Edits to an antibody Fv against a Sandarakinorhabdus acyl carrier protein

Target, acyl carrier protein from Sandarakinorhabdus: MTLIDQIRDVFLTELGIPEEEFAPTLAYGAIPEWDSASHMVIVTALEERFGIMFESDELVELSTVARIEEALKAKGVEDGGAA

Starting Fv, heavy and light variable domains: VH: EVQLVQSGPELKKPGASVKVSCKASGYTDDMILINWVRQAPGQGLEWMGWIIQYGGYSTYADDFKGRFVFSLDTSVSTAYLQISSLKAEDTAVYYCERREEFSNWGQGTLVTVSS VL: DIQVTQSPSSLSASVGDRVTITCITSTDVYYSVNWYQQKPGKVPKLLISGASSLQPGVPSRFSGSGSGTDFTLTISSLQPEDVATYYCLQHYYFPLTFGQGTKVEIK

Here is the predicted structure of the unmutated complex.
Amino acid sequence: MTLIDQIRDVFLTELGIPEEEFAPTLAYGAIPEWDSASHMVIVTALEERFGIMFESDELVELSTVARIEEALKAKGVEDGGAA
Amino acid sequence: EVQLVQSGPELKKPGASVKVSCKASGYTDDMILINWVRQAPGQGLEWMGWIIQYGGYSTYADDFKGRFVFSLDTSVSTAYLQISSLKAEDTAVYYCERREEFSNWGQGTLVTVSS
Amino acid sequence: DIQVTQSPSSLSASVGDRVTITCITSTDVYYSVNWYQQKPGKVPKLLISGASSLQPGVPSRFSGSGSGTDFTLTISSLQPEDVATYYCLQHYYFPLTFGQGTKVEIK
């Protein structure tokens, strides 16, 4: 599974959104299901899934799915298919 | 109902700067995500980028990295587009657009750049 | 950047005709295509989101379909008030990209 596929799984599971609402361009607050409360649920789920921790000052940088993917890569998380 | 009200038309010379405003009125003060879209006279729509209130983060399309700057002032529910070093090819209507359930486009701001 | 090619660039049809406008993306954008209508001198208006979700207040003669790279906007019975330019937008990848537009006229 690619990293984006694993992020998709977290979003679909934790937000309960249909597949069509997920995209790398999906932004915090752009859909009602992704709000301040569910943002912290997403962050926690990503930390658990990938075995990493986000710093408090990083949380504001996680404003789109694409930014989340970049942040995970910066912490050494790799695509599962090739690693 | 959500309304986006943009500042009035601008006539500028090459090399000047302009700042277009986009005020959210008639709704609560949440400017979560504002797109900016350009339409040159007689041409199609062109996504310039967006700004997200969370973290104040902006994403620009490649052609708009540099002279174009987005900003938000949440205290007055207003988004801004600033264009520096204006060129004749910047002549266009500039729209703001809010992506939410009842969001609509602003009415557009014509910026004309001519000698 | 993802290229978005609309076809046709313009069309002329009679009142009551079925009109089909297509949008082809250079890569898979799943369902992340919107359709907009812009009447002469007016601001754009969202018609369809997520390839097929009709927006509130949009007449039911408008429909959208497709996924992946091939998307279609259909007007089942063209009306005089549908004279406009129609744009698709892919919003799956950055940068968001519009098609070049399709101008629809009544002959």

The site centered on the target's long loop from Phe22 to Asp35, flanked by Glu19 and Glu20 and by a patch comprising His39, Leu59, Val60 and Ser63 through Arg67. In the starting design, CDR-L3 lay along target Ala23, Pro24 and Thr25, while CDR-H2 reached from Thr25 across Tyr28 to that patch. Residues are numbered sequentially along each chain, without an antibody numbering scheme. All structures and binding changes here came from a structure prediction model's assessment of each interface, and none was measured.

1. Light-chain F94Y, set against the starting design, was predicted to bind far more weakly. Phe94, in CDR-L3, had rested against target Thr25 and Ala66, whereas the variant could not be placed on the target with confidence. Tyrosine adds only a hydroxyl, so the ring may have had little room for an extra polar atom, though there was no reliable structure to confirm this.

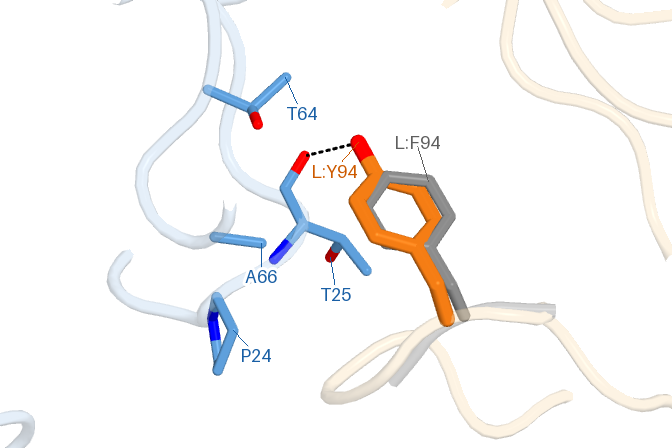
Light-chain F94Y with target Pro24, Thr25, Thr64 and Ala66, showing, as in the other close-ups, the old side chain in gray, the new one in orange and target residues in blue. In every panel, a dashed line is a polar contact in that particular model; the text counts only contacts that most of the models share.

2. Swapping in light-chain Y30F left the predicted binding about the same. This CDR-L1 position only grazed target Arg8, whichever ring it carried, suggesting that the hydroxyl contributed little at the rim. The starting design was retained.

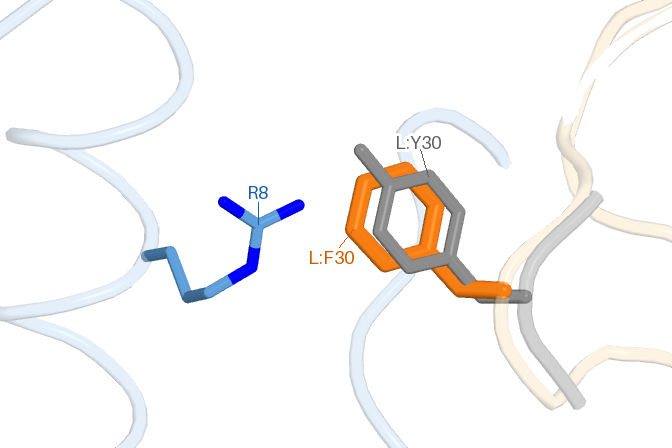
Light-chain Y30F beside target Arg8.

3. When heavy-chain E100R was applied, the modelled binding strengthened. Glu100, in CDR-H3, had made no consistent contact, while arginine brushed the target loop from Gly29 to Pro32. Light-chain Tyr93 lost its packing against target Pro24. With contacts so light, charge is a plausible explanation: the target is acidic, and the edit replaced a negative side chain with a positive one. This variant became the best design so far.

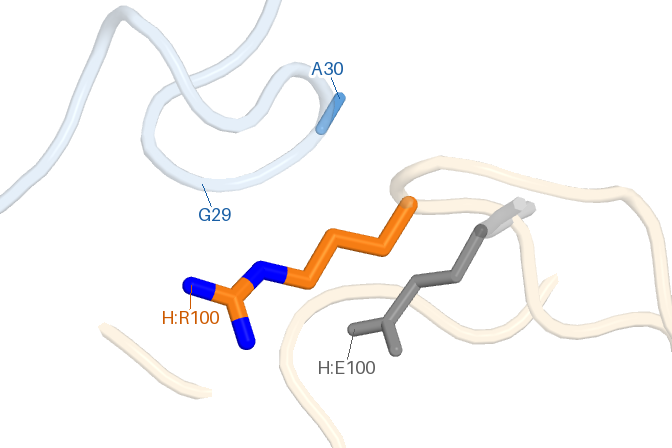
Heavy-chain E100R near target Gly29 and Ala30.

4. The calculations indicated that heavy-chain Y54R disfavored complex formation. Tyr54, in CDR-H2, had packed against target Tyr28, His39, Leu59 and Val60 and hydrogen-bonded to the Leu59 backbone. Arginine kept much of the packing and formed a hydrogen bond to His39, but lost Leu59 altogether. This largely hydrophobic patch probably suited a flat ring better than a flexible, charged chain, and Tyr54 stayed.

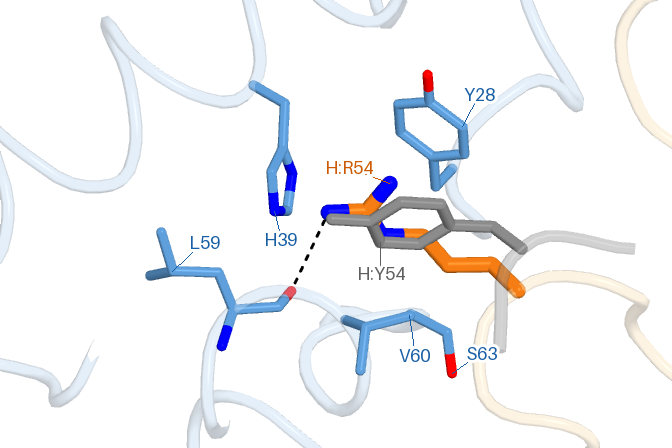
Heavy-chain Y54R among target Tyr28, His39, Leu59, Val60 and Ser63.

5. The binder with heavy-chain R99V was a stronger predicted hit than the best design so far. Arg99, in CDR-H3, had only skimmed target Ala30, and valine was similarly marginal against Gly29 and Ala30, so the contacts did not explain the gain. A compact, branched residue may have steadied the CDR next to Arg100. The edit was carried forward with E100R.

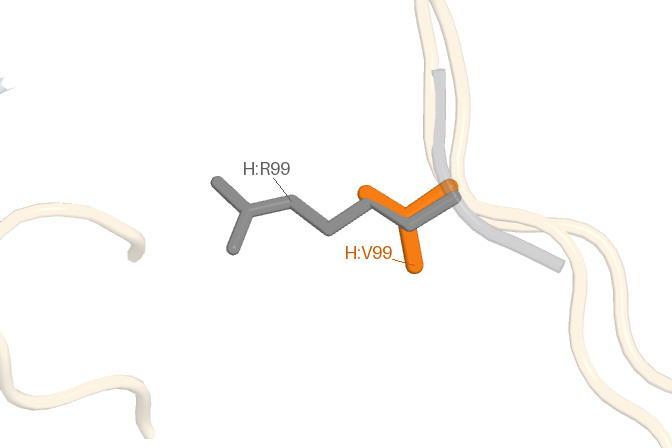
Heavy-chain R99V, with no target residue close enough to be drawn.

6. Grafting heavy-chain Y54R onto the design that now carried Val99 greatly loosened its predicted grip. Tyr54 had still held the same target patch and its hydrogen bond to the Leu59 backbone, but this time arginine yielded no trustworthy binding arrangement. The same direction in both backgrounds supported the inference that the patch preferred tyrosine, which was kept.

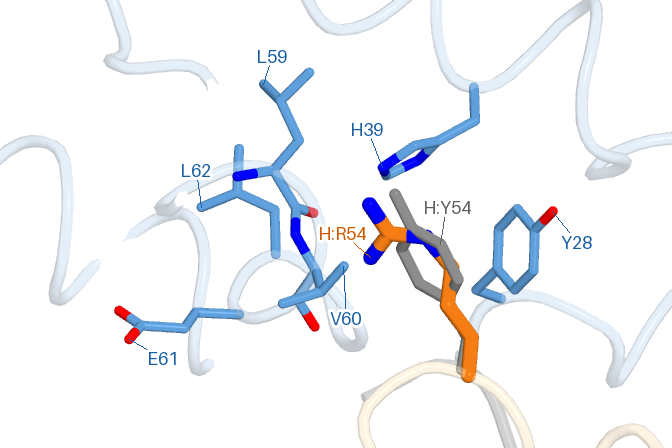
Heavy-chain Y54R, with the variant laid onto the earlier design's pose, near target Tyr28, His39, Leu59 and Val60.

7. Light-chain Y92W, compared with the best design so far, gave stronger predicted binding. Tyr92, in CDR-L3, had lain against target Ala23 and Pro24; tryptophan kept both and extended to Phe22. Proline and alanine offer good nonpolar surfaces for an aromatic face, and the broader indole presumably covered more of this stretch. Trp92 joined heavy-chain Val99 and Arg100 in the best design so far.

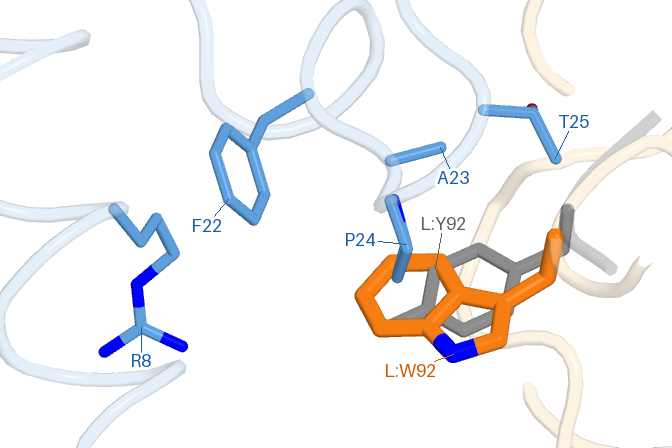
Light-chain Y92W with target Arg8, Phe22, Ala23, Pro24 and Thr25.

8. Swapping in light-chain L96Q made the Fv a much weaker binder in the model. Leu96, in CDR-L3, had packed against target Thr25, which glutamine scarcely reached. Heavy-chain Trp50 and light-chain Phe94 also surrounded that threonine, so a polar amide was probably a poor substitute in a nonpolar enclosure. The edit was dropped.

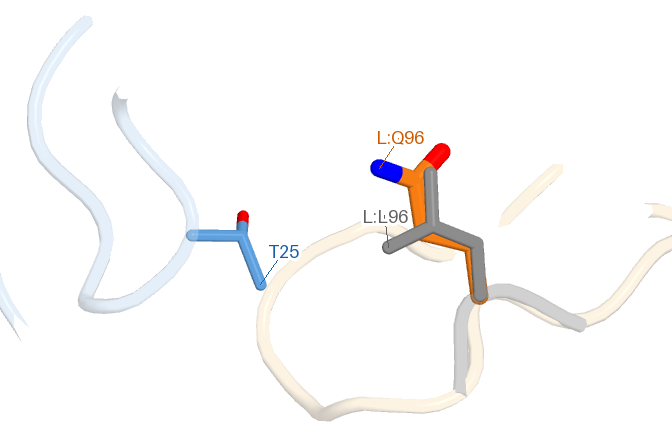
Light-chain L96Q beside target Thr25.

9. With light-chain L96Y applied, the computed binding weakened sharply. Tyrosine still packed against target Thr25, but heavy-chain Trp50 lost that contact and picked up Thr64. Hydrogen bonds appeared from heavy-chain Tyr54 to target His39 and from light-chain Tyr30 to target Arg8, evidently without compensating. The larger ring seemed to disturb the fit around Thr25, and leucine was retained.

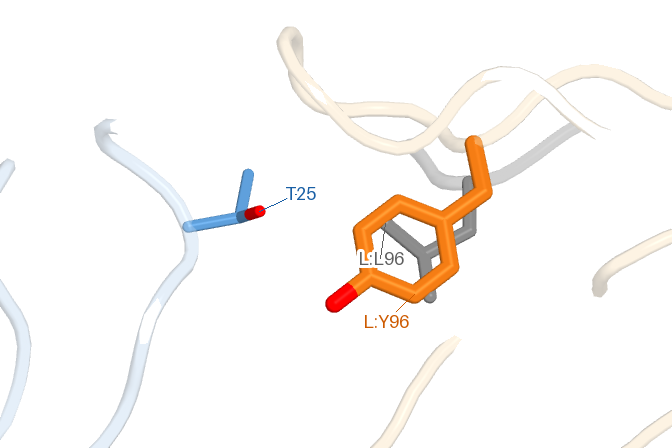
Light-chain L96Y beside target Thr25.

10. The calculations indicated that light-chain S32W strongly disfavored the complex. Ser32, in CDR-L1, had sat lightly against target Phe22 and Ala23. Tryptophan packed against Glu21, Phe22, Ala23 and Leu26 and hydrogen-bonded to the backbone of Glu20 and Phe22, and heavy-chain Tyr54 gained a hydrogen bond to target His39. However, light-chain Tyr31 lost target Glu19, and light-chain Leu96 lost target Thr25. The bulky side chain may have wedged the partners apart elsewhere while making its own contacts. Ser32 stayed.

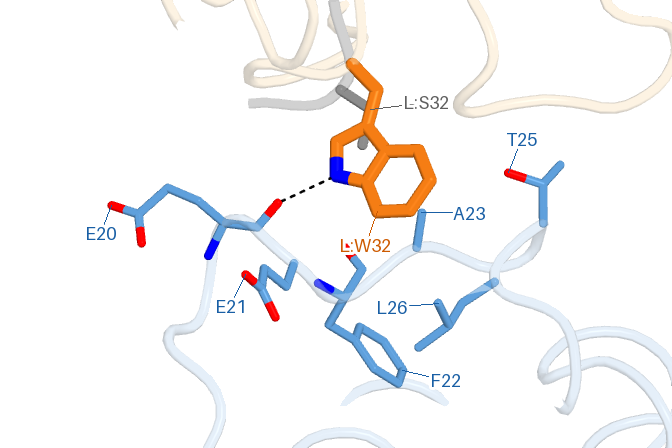
Light-chain S32W along target Glu20 to Ala23, with Thr25 and Leu26.

11. The binder with light-chain Y31N was a far weaker predicted hit than the best design so far. Tyr31, in CDR-L1, had packed against target Glu19 and Glu20, whereas asparagine reached only Glu20. Glutamates present nonpolar methylene groups as well as charge, and the ring probably covered these in a way a short amide could not. The edit was discarded.

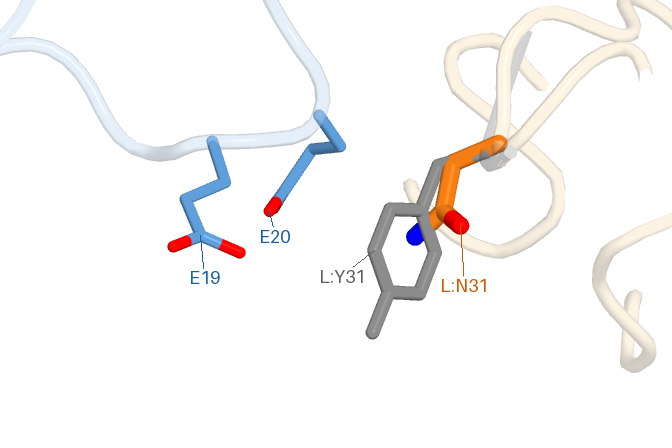
Light-chain Y31N beside target Glu19 and Glu20.

12. Grafting light-chain L96V onto the best design so far substantially loosened its modelled hold. Valine made only glancing contact with target Thr25, where leucine had packed, and a new main-chain hydrogen bond between heavy-chain Glu101 and target Ala30 did not make up for it. Taken with glutamine and tyrosine, this suggested that the position needed leucine's size and shape as well as its hydrophobicity. Leu96 remained.

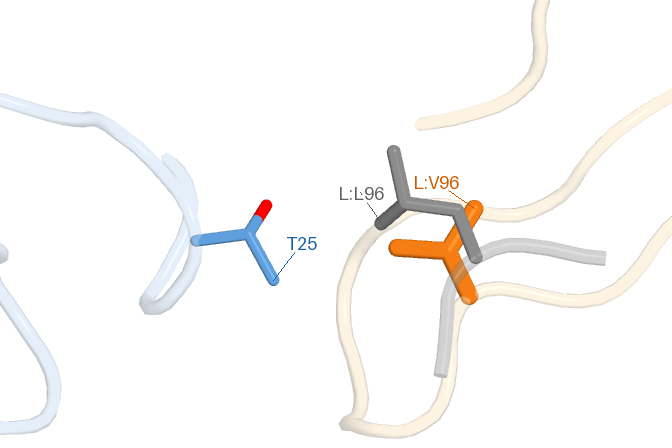
Light-chain L96V beside target Thr25.

13. Light-chain S32K, against the best design so far, was predicted to bind much more weakly. In place of serine's light touch, lysine packed against target Glu21 and Ala23 and hydrogen-bonded to the backbone of Glu20 and Glu21. Yet, as with tryptophan, light-chain Tyr31 lost target Glu19 and light-chain Leu96 lost target Thr25. The same losses from such different side chains pointed to size as the problem, even with an apparently complementary charge. Serine was kept.

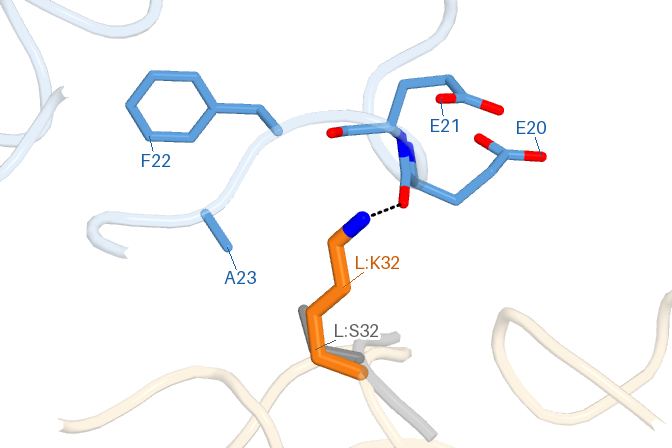
Light-chain S32K along target Glu20, Glu21, Phe22 and Ala23.

14. Swapping in light-chain F94W left a far weaker predicted binder. Like phenylalanine, tryptophan packed against target Thr25, but the binder shifted on the target and light-chain Leu96 lost its contact with that threonine. Together with F94Y, this implied that the space would not readily take anything larger than a phenyl ring. The edit was not adopted.

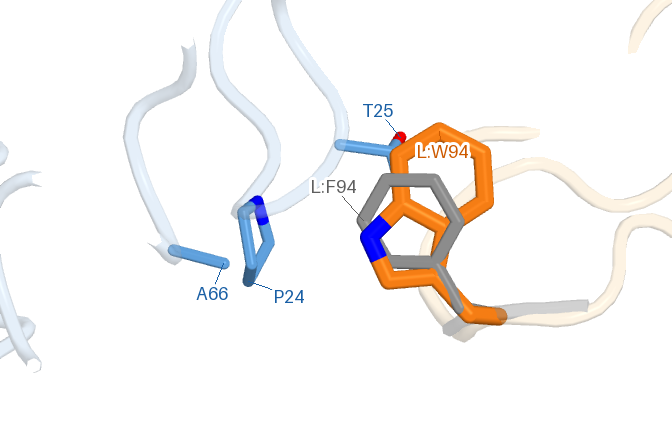
Light-chain F94W with target Pro24, Thr25 and Ala66.

15. When heavy-chain M31D was applied, the predicted binding strengthened. Met31, in CDR-H1, had made no lasting contact, whereas aspartate packed against target Tyr28 and hydrogen-bonded to it. Heavy-chain Arg100 also gained packing against target Pro32. A carboxylate is a good acceptor for a tyrosine hydroxyl, and this local pairing plausibly outweighed the cost of adding negative charge near an acidic protein. The edit was kept.

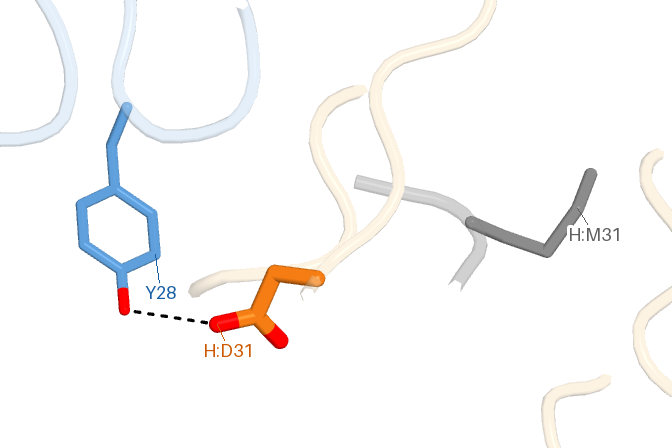
Heavy-chain M31D beside target Tyr28, with the old binder laid onto the new pose.

The best design overall carried heavy-chain M31D/R99V/E100R and light-chain Y92W. It had a confidently modelled interface and was predicted to bind far better than the starting Fv.

Final sequence: VH: EVQLVQSGPELKKPGASVKVSCKASGYTDDDILINWVRQAPGQGLEWMGWIIQYGGYSTYADDFKGRFVFSLDTSVSTAYLQISSLKAEDTAVYYCERVREFSNWGQGTLVTVSS VL: DIQVTQSPSSLSASVGDRVTITCITSTDVYYSVNWYQQKPGKVPKLLISGASSLQPGVPSRFSGSGSGTDFTLTISSLQPEDVATYYCLQHWYFPLTFGQGTKVEIK

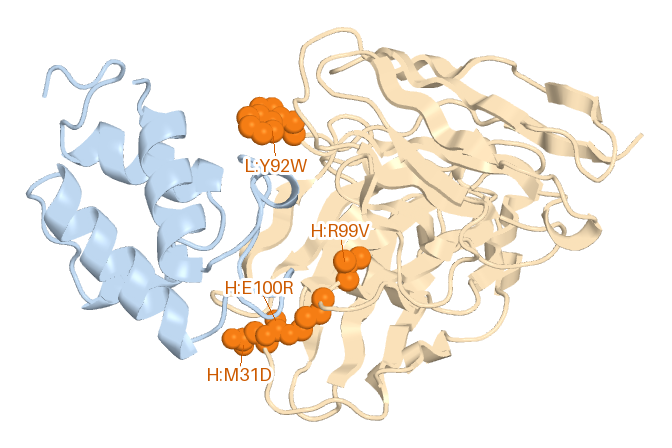
The whole final complex, with the target in pale blue, the binder in pale orange and the side chains that differ from the start as orange spheres.

The predictions favored a close fit around target Thr25, supplied by light-chain Phe94 and Leu96, heavy-chain Trp50 and a hydrogen bond from the light-chain His91 backbone. They also favored aromatic rings at light-chain 92 over target Phe22 to Pro24, at light-chain 31 against target Glu19 and Glu20, and at heavy-chain 54 in the Tyr28, His39, Leu59 and Val60 patch. Heavy-chain Ile52 and Tyr57 packed against target Ser63 and Arg67 but were never varied.

Among polar contacts, the model preferred aspartate at heavy-chain 31 for target Tyr28, and arginine at heavy-chain 100, next to valine at 99. That arginine ended up packed against target Ile31 and Pro32 and hydrogen-bonded to the Gly29 backbone. The changes to avoid, on these predictions, were larger rings at light-chain 94, polar, shorter or bulkier residues at light-chain 96, large side chains at light-chain 32, asparagine at light-chain 31 and arginine at heavy-chain 54. New hydrogen bonds did not rescue any variant that disturbed the packing around target Thr25.